# Minibinder mutations against a Fur family transcriptional regulator

The target is a Fur family transcriptional regulator from *Thermodesulfobacterium*, or possibly one domain of it.

Target sequence: MRHGGWCWKKHGFKECGLRKTQAREALIKLLSQTEGHLTAEEIFWKLKEVLPGIGLATVYRTLELLTQLGIIKKLDFQEGKARFEFIKQEERDHHHLICKVCGKIINYPPSEEYQVLKDLTQKIEQDFDFKVETLEIQAYGVCKDCKKP

Starting binder sequence: MTFEELFEKYIGADDEGIADAFFEFVRESLEYLRAESEEIAEFFAEITADDVERVRREPDPEFIRYVMENMLEDAEILLANQ

Structure prediction before any mutation:
Amino acid sequence: MRHGGWCWKKHGFKECGLRKTQAREALIKLLSQTEGHLTAEEIFWKLKEVLPGIGLATVYRTLELLTQLGIIKKLDFQEGKARFEFIKQEERDHHHLICKVCGKIINYPPSEEYQVLKDLTQKIEQDFDFKVETLEIQAYGVCKDCKKP
Amino acid sequence: MTFEELFEKYIGADDEGIADAFFEFVRESLEYLRAESEEIAEFFAEITADDVERVRREPDPEFIRYVMENMLEDAEILLANQ
């Protein structure tokens, strides 16, 4: 049996859509009010506090949908678990600094580096005959707090 | 017996019997999952504990069926990813 389809078989898409809408709204609210970058499990436990009975599978499907819609961003920091953040209208396409010591993730806004990234994109396209659709930077290192002796 | 067959055994109970069916479903679900992996069974118990206590405190048939459906999906995902 393919998972994710059971509600459809028993209740019809209208009732399943209402439950999915509640999960979407709660998840968007949670992430829009959170400064950090949450894993799916962290989101699940926080949603459990406000949506009794919510399943882990529902959280994964909702995260996948919201990522595909561009409402949230899925972040892979090579730690084995994806993290998610809400996309604010004025913060489209920003970069991340990852501290390898404490795991802190710092958002680096694209203001000054926007032209640098355009120049890099043009160079990549010229040098490799490659169409760049997205260019994002993840910098791994040591934050100021972990750099101190 | 598949986990979906286990779910089907209990989900058909009427509103008067669904709470008793739920607790049996939970018990058998943990036995089923433990036979596959102790780690999966422990995680399943953790993610469902609050729902089980809520049903014990206030056995609402509509909520029970909702939770049972979510438990089926969660168990199937956990089994598929081991």

All structures and binding effects described here are computed predictions, not laboratory measurements.

## 1. Glu4 to Asp and Glu73 to Lys

Mutating binder Glu4 to Asp and Glu73 to Lys weakens predicted binding relative to the template, the best design so far and here the starting binder. Glu4, in helix 1, only grazes target Trp6, whereas Glu73, in helix 4, rests against target Ala57 and forms a salt bridge with target Arg61. The variant cannot be placed reliably. Repulsion between lysine and arginine is a plausible cause, although the mutations are not tested separately.

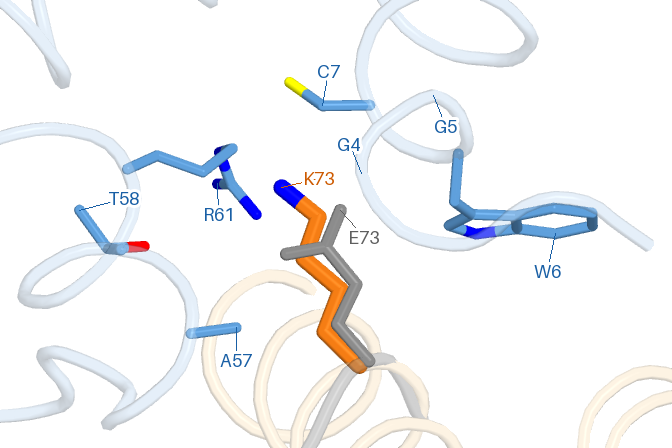
Glu73 to Lys, overlaid on the template's pose near target Trp6, Ala57, Thr58 and Arg61, with the old side chain gray, the new one orange and target residues blue. Dashes in these pictures mark polar contacts in a single prediction; a bond that most other predictions lack is treated as absent in the text.

## 2. Asp51 to Tyr

With binder Asp51 changed to Tyr, the design ranks far lower. In the template, this helix 3 aspartate forms a salt bridge with target Lys48 and a hydrogen bond to the backbone of target Gly53. The variant has no dependable binding mode, perhaps because a bulky, neutral ring suits neither role.

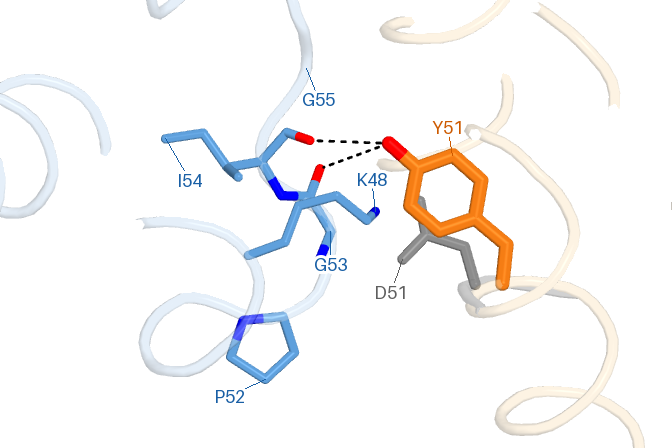
Asp51 to Tyr beside target Lys48, Pro52 and Gly53.

## 3. Tyr66 to Lys

Binder Tyr66 to Lys is predicted to be very harmful. The helix 4 tyrosine lies against target Arg19 and Gly53, and with lysine the model settles on no clear arrangement. The mutation removes a broad packing surface and probably brings a positive charge near the arginine.

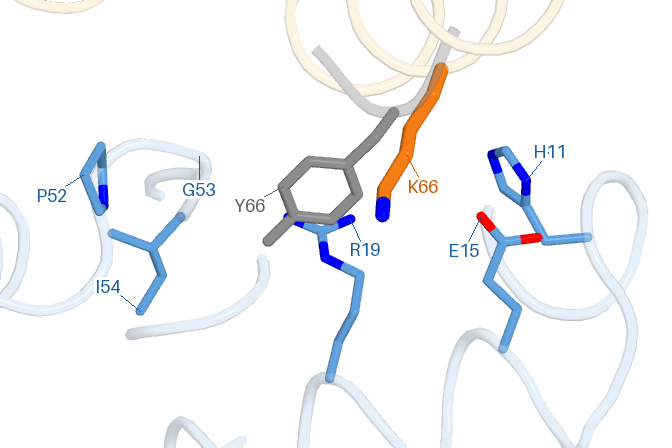
Tyr66 to Lys beside target Glu15, Arg19 and Gly53.

## 4. Asp51 to Gln

Changing binder Asp51 to Gln makes predicted binding much weaker, and the binder's placement becomes uncertain. Glutamine can form hydrogen bonds, but it is longer than aspartate and has no charge to offer target Lys48. Polarity alone appears insufficient between that lysine and the target Gly53 backbone.

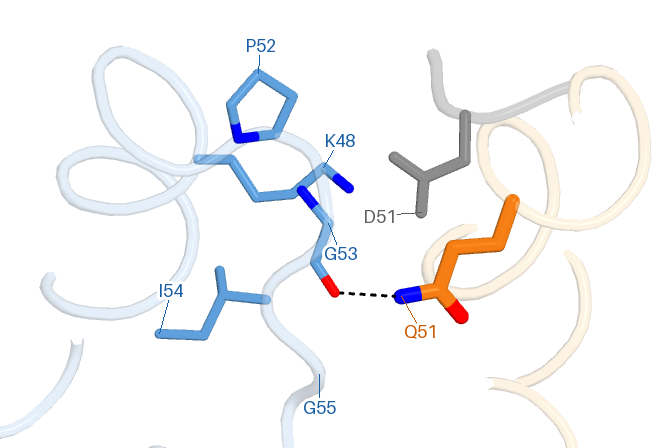
Asp51 to Gln beside target Lys48, Pro52 and Gly53.

## 5. Gly17 to Asn and Ala75 to Val

The binder carrying Gly17 to Asn and Ala75 to Val scores above the template and replaces it. Neither position, one in a loop and the other in helix 4, contacts the target consistently before or after. Binder Glu69 even loses its hydrogen bond to target His11, so the contacts do not explain the gain.

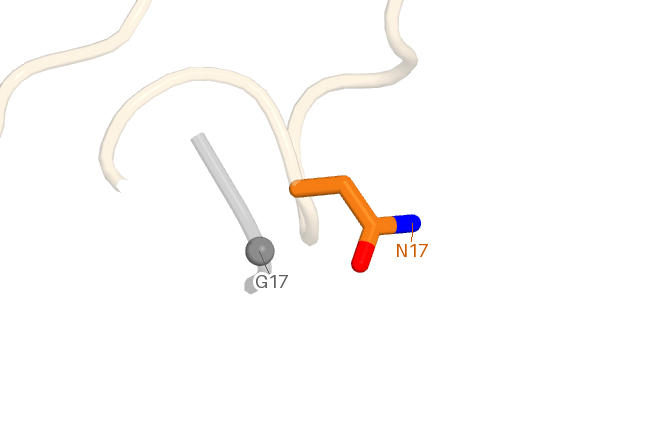
Gly17 to Asn, with no target residue near enough to show.

## 6. Tyr66 to His and Val67 to Ser

Together, binder Tyr66 to His and Val67 to Ser rank far below the template, and no trustworthy complex emerges. Histidine's smaller ring may not replace tyrosine against target Arg19 and Gly53. Val67 only brushes target Gly53, but serine could also destabilize helix 4, so either mutation may contribute.

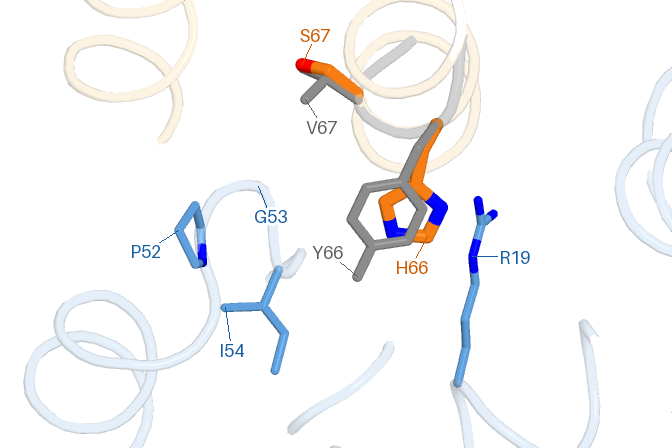
Tyr66 to His and Val67 to Ser, overlaid on the template's pose near target Arg19 and Gly53.

## 7. Ile77 to Phe

Binder Ile77 to Phe strengthens predicted binding and is carried forward. Isoleucine, late in helix 4, meets only target Ala57, while phenylalanine also reaches target Leu56 and Tyr60. The larger ring probably covers more of this hydrophobic patch on a target helix.

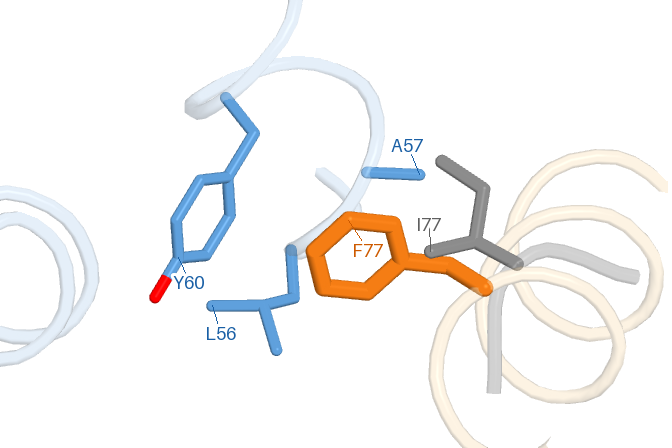
Ile77 to Phe beside target Leu56, Ala57 and Tyr60.

## 8. Ile47 to Val and Val52 to Ile

With Ile47 to Val and Val52 to Ile, both in helix 3, the binder is less likely to bind, by the model. Ile47 sits against target Phe44, Trp45 and Leu56, and the shorter valine no longer reaches the leucine. Binder Phe43 also loses touch with target Glu41. Position 52 makes no lasting target contact in either form, which points tentatively to position 47.

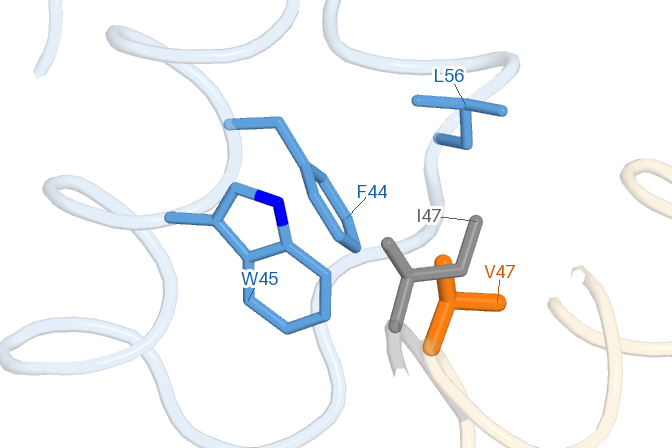
Ile47 to Val beside target Phe44, Trp45 and Leu56.

## 9. Phe63 to Tyr and Phe77 to Leu

Binder Phe63 to Tyr combined with Phe77 to Leu scores below the template. Tyr63, in helix 4, stays against target Pro52 and Gly53 and adds a hydrogen bond to the latter's backbone. Leu77 still meets target Leu56, Ala57 and Tyr60. The contacts leave the decline unexplained, though leucine may cover that patch less fully than a ring.

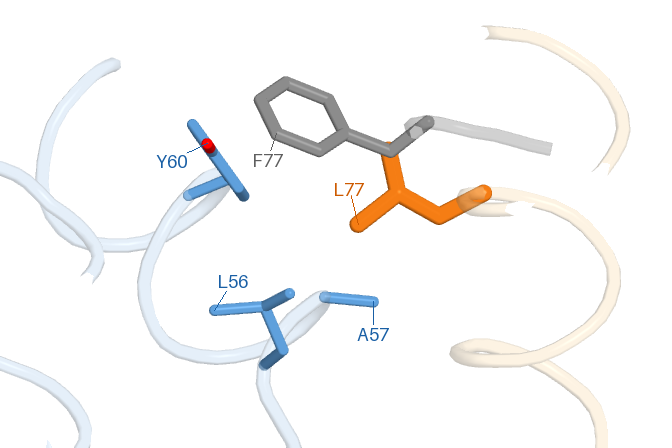
Phe77 to Leu beside target Leu56, Ala57 and Tyr60.

## 10. Ile47 to Val

On its own, binder Ile47 to Val weakens predicted binding. As in step 8, valine keeps target Phe44 and Trp45 but loses Leu56, and binder Phe43 parts from target Glu41. A new hydrogen bond from the Val47 backbone to target Lys48 does not compensate. Isoleucine's extra carbon seems to matter for filling this site.

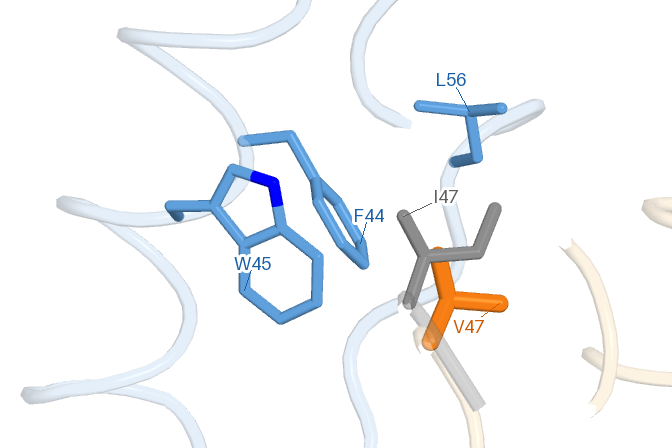
Ile47 to Val beside target Phe44, Trp45 and Leu56.

## 11. Asp51 to Ser and Glu73 to Met

Binder Asp51 to Ser with Glu73 to Met leaves predicted binding about the same, and the template stays. Both salt bridges disappear: Ser51 only skims target Lys48 and Gly53, and Met73 lightly touches target Gly4, Ala57, Thr58 and Arg61. However, target Lys48 gains a salt bridge with binder Asp50 and a hydrogen bond to the binder Ile47 backbone. A small serine may permit this compensation, while neutral methionine would not repel target Arg61.

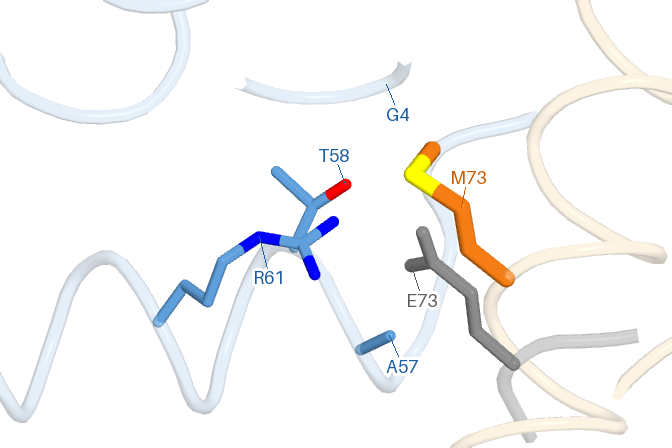
Glu73 to Met beside target Gly4, Ala57, Thr58 and Arg61.

## 12. Asp15 to Gln and Asn70 to His

The design with binder Asp15 to Gln and Asn70 to His ranks lower. Loop position 15 has no persistent target contact either way. Asn70, in helix 4, hydrogen-bonds to the target Gly53 backbone and rests on target Gly55. Histidine shifts the bond to the Gly55 backbone and adds contact with target Ile54, while binder Phe43 loses target Glu41. The compact amide may fit this target loop better, though its effect is not isolated.

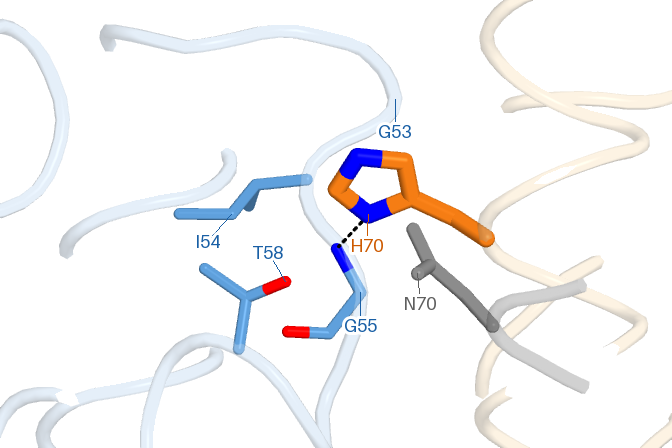
Asn70 to His beside target Gly53, Ile54, Gly55 and Thr58.

## 13. Arg56 to Lys

Binder Arg56 to Lys is predicted to be harmless, with no real gain, and is not kept. This helix 3 position retains its positive charge and does not engage the target consistently with either side chain.

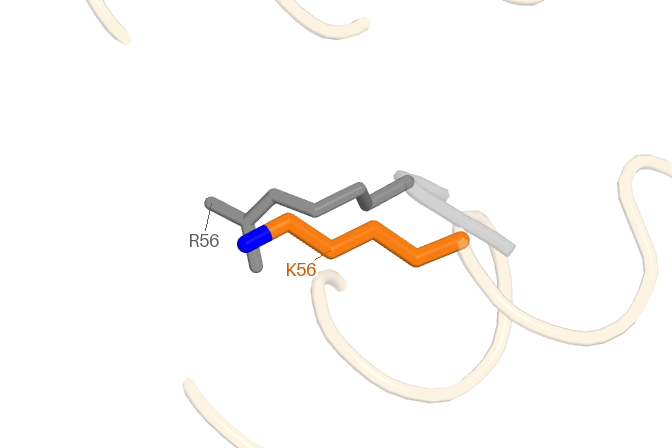
Arg56 to Lys, with no target residue near enough to show.

## 14. Glu62 to Ala

Binder Glu62 to Ala scores roughly level with the template, which remains in place. Neither residue holds a stable target contact from this helix 4 position, so the charge appears dispensable here.

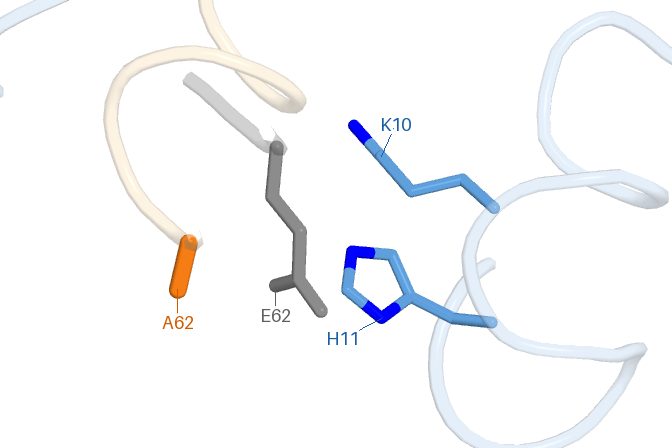
Glu62 to Ala near target Lys10 and His11.

## 15. Tyr66 to Glu and Phe77 to Ala

Mutating binder Tyr66 to Glu and Phe77 to Ala makes binding far less likely, by the model, which finds no convincing placement. Helix 4 loses both the ring against target Arg19 and Gly53 and the ring against target Leu56, Ala57 and Tyr60. Removing packing at two separated sites probably leaves it poorly anchored.

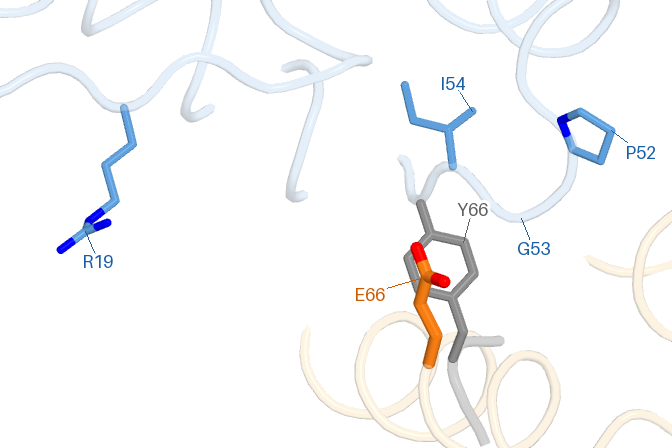
Tyr66 to Glu beside target Arg19, Pro52 and Gly53.

## 16. Phe43 to Arg and Thr48 to Tyr

Binder Phe43 to Arg with Thr48 to Tyr, both in helix 3, ranks higher and becomes the template. Phe43 lies against target Glu41 and Leu56, whereas arginine gives up the leucine and forms a salt bridge with the glutamate. Tyr48 grazes target Lys48, Gly53 and Gly55, where threonine had no regular contact. Binder Ile47 loses target Trp45 but gains a backbone hydrogen bond to target Lys48. The new charge pair is an attractive explanation, but neither mutation is tested alone.

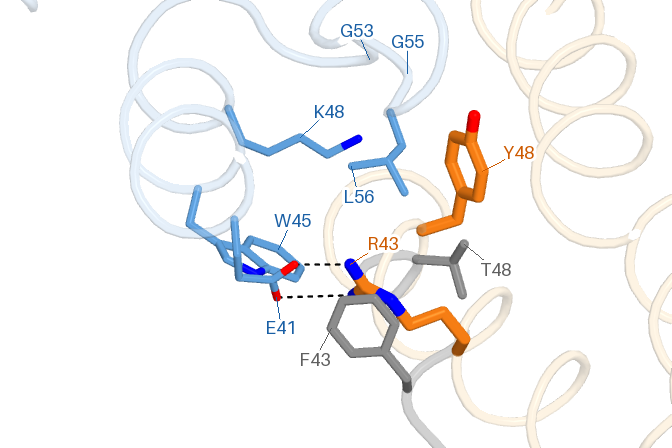
Phe43 to Arg and Thr48 to Tyr beside target Glu41, Lys48, Gly53, Gly55 and Leu56.

## 17. Tyr66 to Glu

Binder Tyr66 to Glu alone gives weaker predicted binding. Glutamate still touches target Arg19, without forming a salt bridge, and loses target Gly53. Together with the lysine and histidine variants, this suggests that the site favors a large ring spanning both residues over either charge.

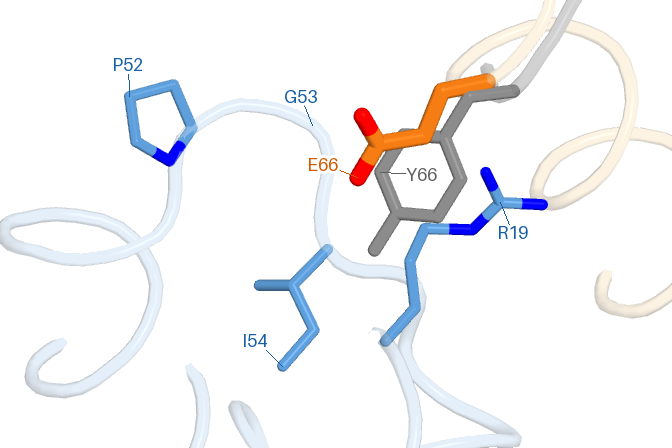
Tyr66 to Glu beside target Arg19, Pro52 and Gly53.

## 18. Glu46 to Lys and Asp51 to Pro

Binder Glu46 to Lys with Asp51 to Pro scores far below the template. Lys46 keeps the contact with target Trp45. Pro51 rests on target Gly53 but loses both the hydrogen bond to it and the salt bridge with target Lys48. Binder Arg54 leaves target Pro52, while binder Ile11 gains target Trp6. Proline, which may also distort helix 3, is the likelier cause, although the charge reversal could contribute.

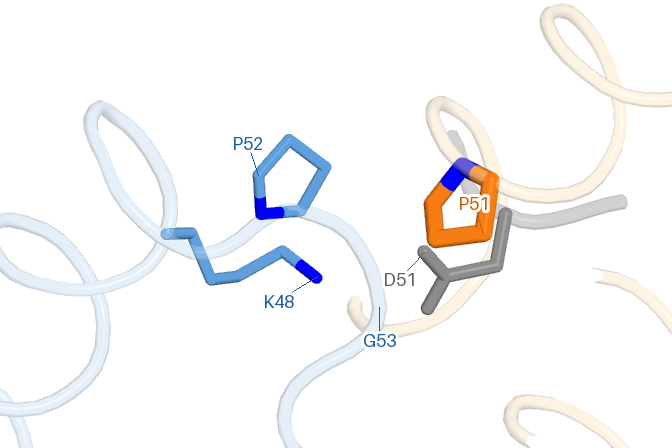
Asp51 to Pro beside target Lys48, Pro52 and Gly53.

## 19. Ile47 to Met and Tyr48 to Val

The pairing of binder Ile47 to Met and Tyr48 to Val is predicted to be harmful. Methionine keeps target Phe44 and Leu56 and adds Trp45, but the backbone hydrogen bond to target Lys48 disappears. Val48 loses tyrosine's light contacts with target Lys48, Gly53 and Gly55. Either loss, or methionine's greater flexibility, could be responsible.

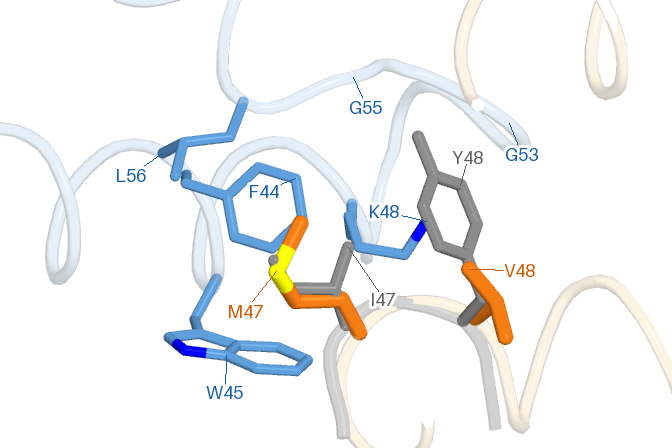
Ile47 to Met and Tyr48 to Val beside target Phe44, Trp45, Lys48, Gly53 and Leu56.

## Final design and target preferences

The best design comes from step 16 and carries Gly17 to Asn, Phe43 to Arg, Thr48 to Tyr, Ala75 to Val and Ile77 to Phe. It ranks far above the starting binder, and its interface is predicted with confidence.

Final binder sequence: MTFEELFEKYIGADDENIADAFFEFVRESLEYLRAESEEIAERFAEIYADDVERVRREPDPEFIRYVMENMLEDVEFLLANQ

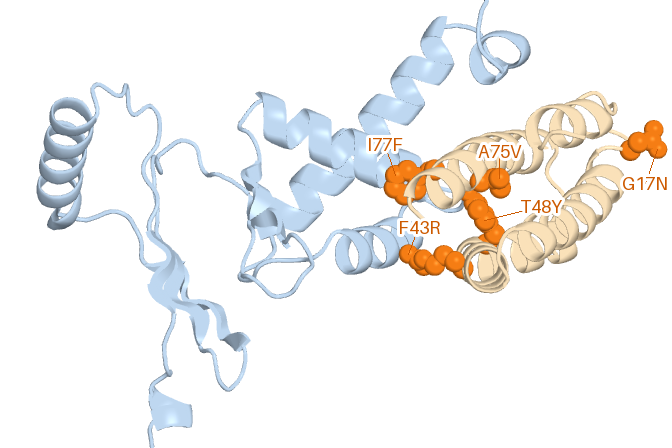
The final complex, with the target pale blue, the binder pale orange and side chains that differ from the start as orange spheres.

The predictions favor a binder whose helices 3 and 4 engage the target's Pro52 to Gly55 loop and the helices flanking it. The preferred packing residues are Phe77 on target Leu56, Ala57 and Tyr60, Tyr66 across target Arg19 and Gly53, and Ile47 against target Phe44 and Leu56. Binder Phe63 covers target Pro52 and Gly53, and binder Phe7, Glu69 and Leu72 meet target Trp6.

Short polar side chains appear to suit the target backbone: binder Asp51 and Asn70 bond to target Gly53, and binder Asp74, never varied, to target Leu56 and Ala57. Charges are complementary, with binder Arg43, Asp51 and Glu73 facing target Glu41, Lys48 and Arg61, respectively. The last two pairs can be lost together at little predicted cost when binder Asp50 takes over target Lys48.

The predictions argue against tyrosine or glutamine at binder position 51, lysine or glutamate at 66, and valine at 47. On the less certain evidence of paired mutations, they also disfavor proline at 51, histidine at 66 or 70, lysine at 73, and shrinking the ring at 77 to leucine or alanine.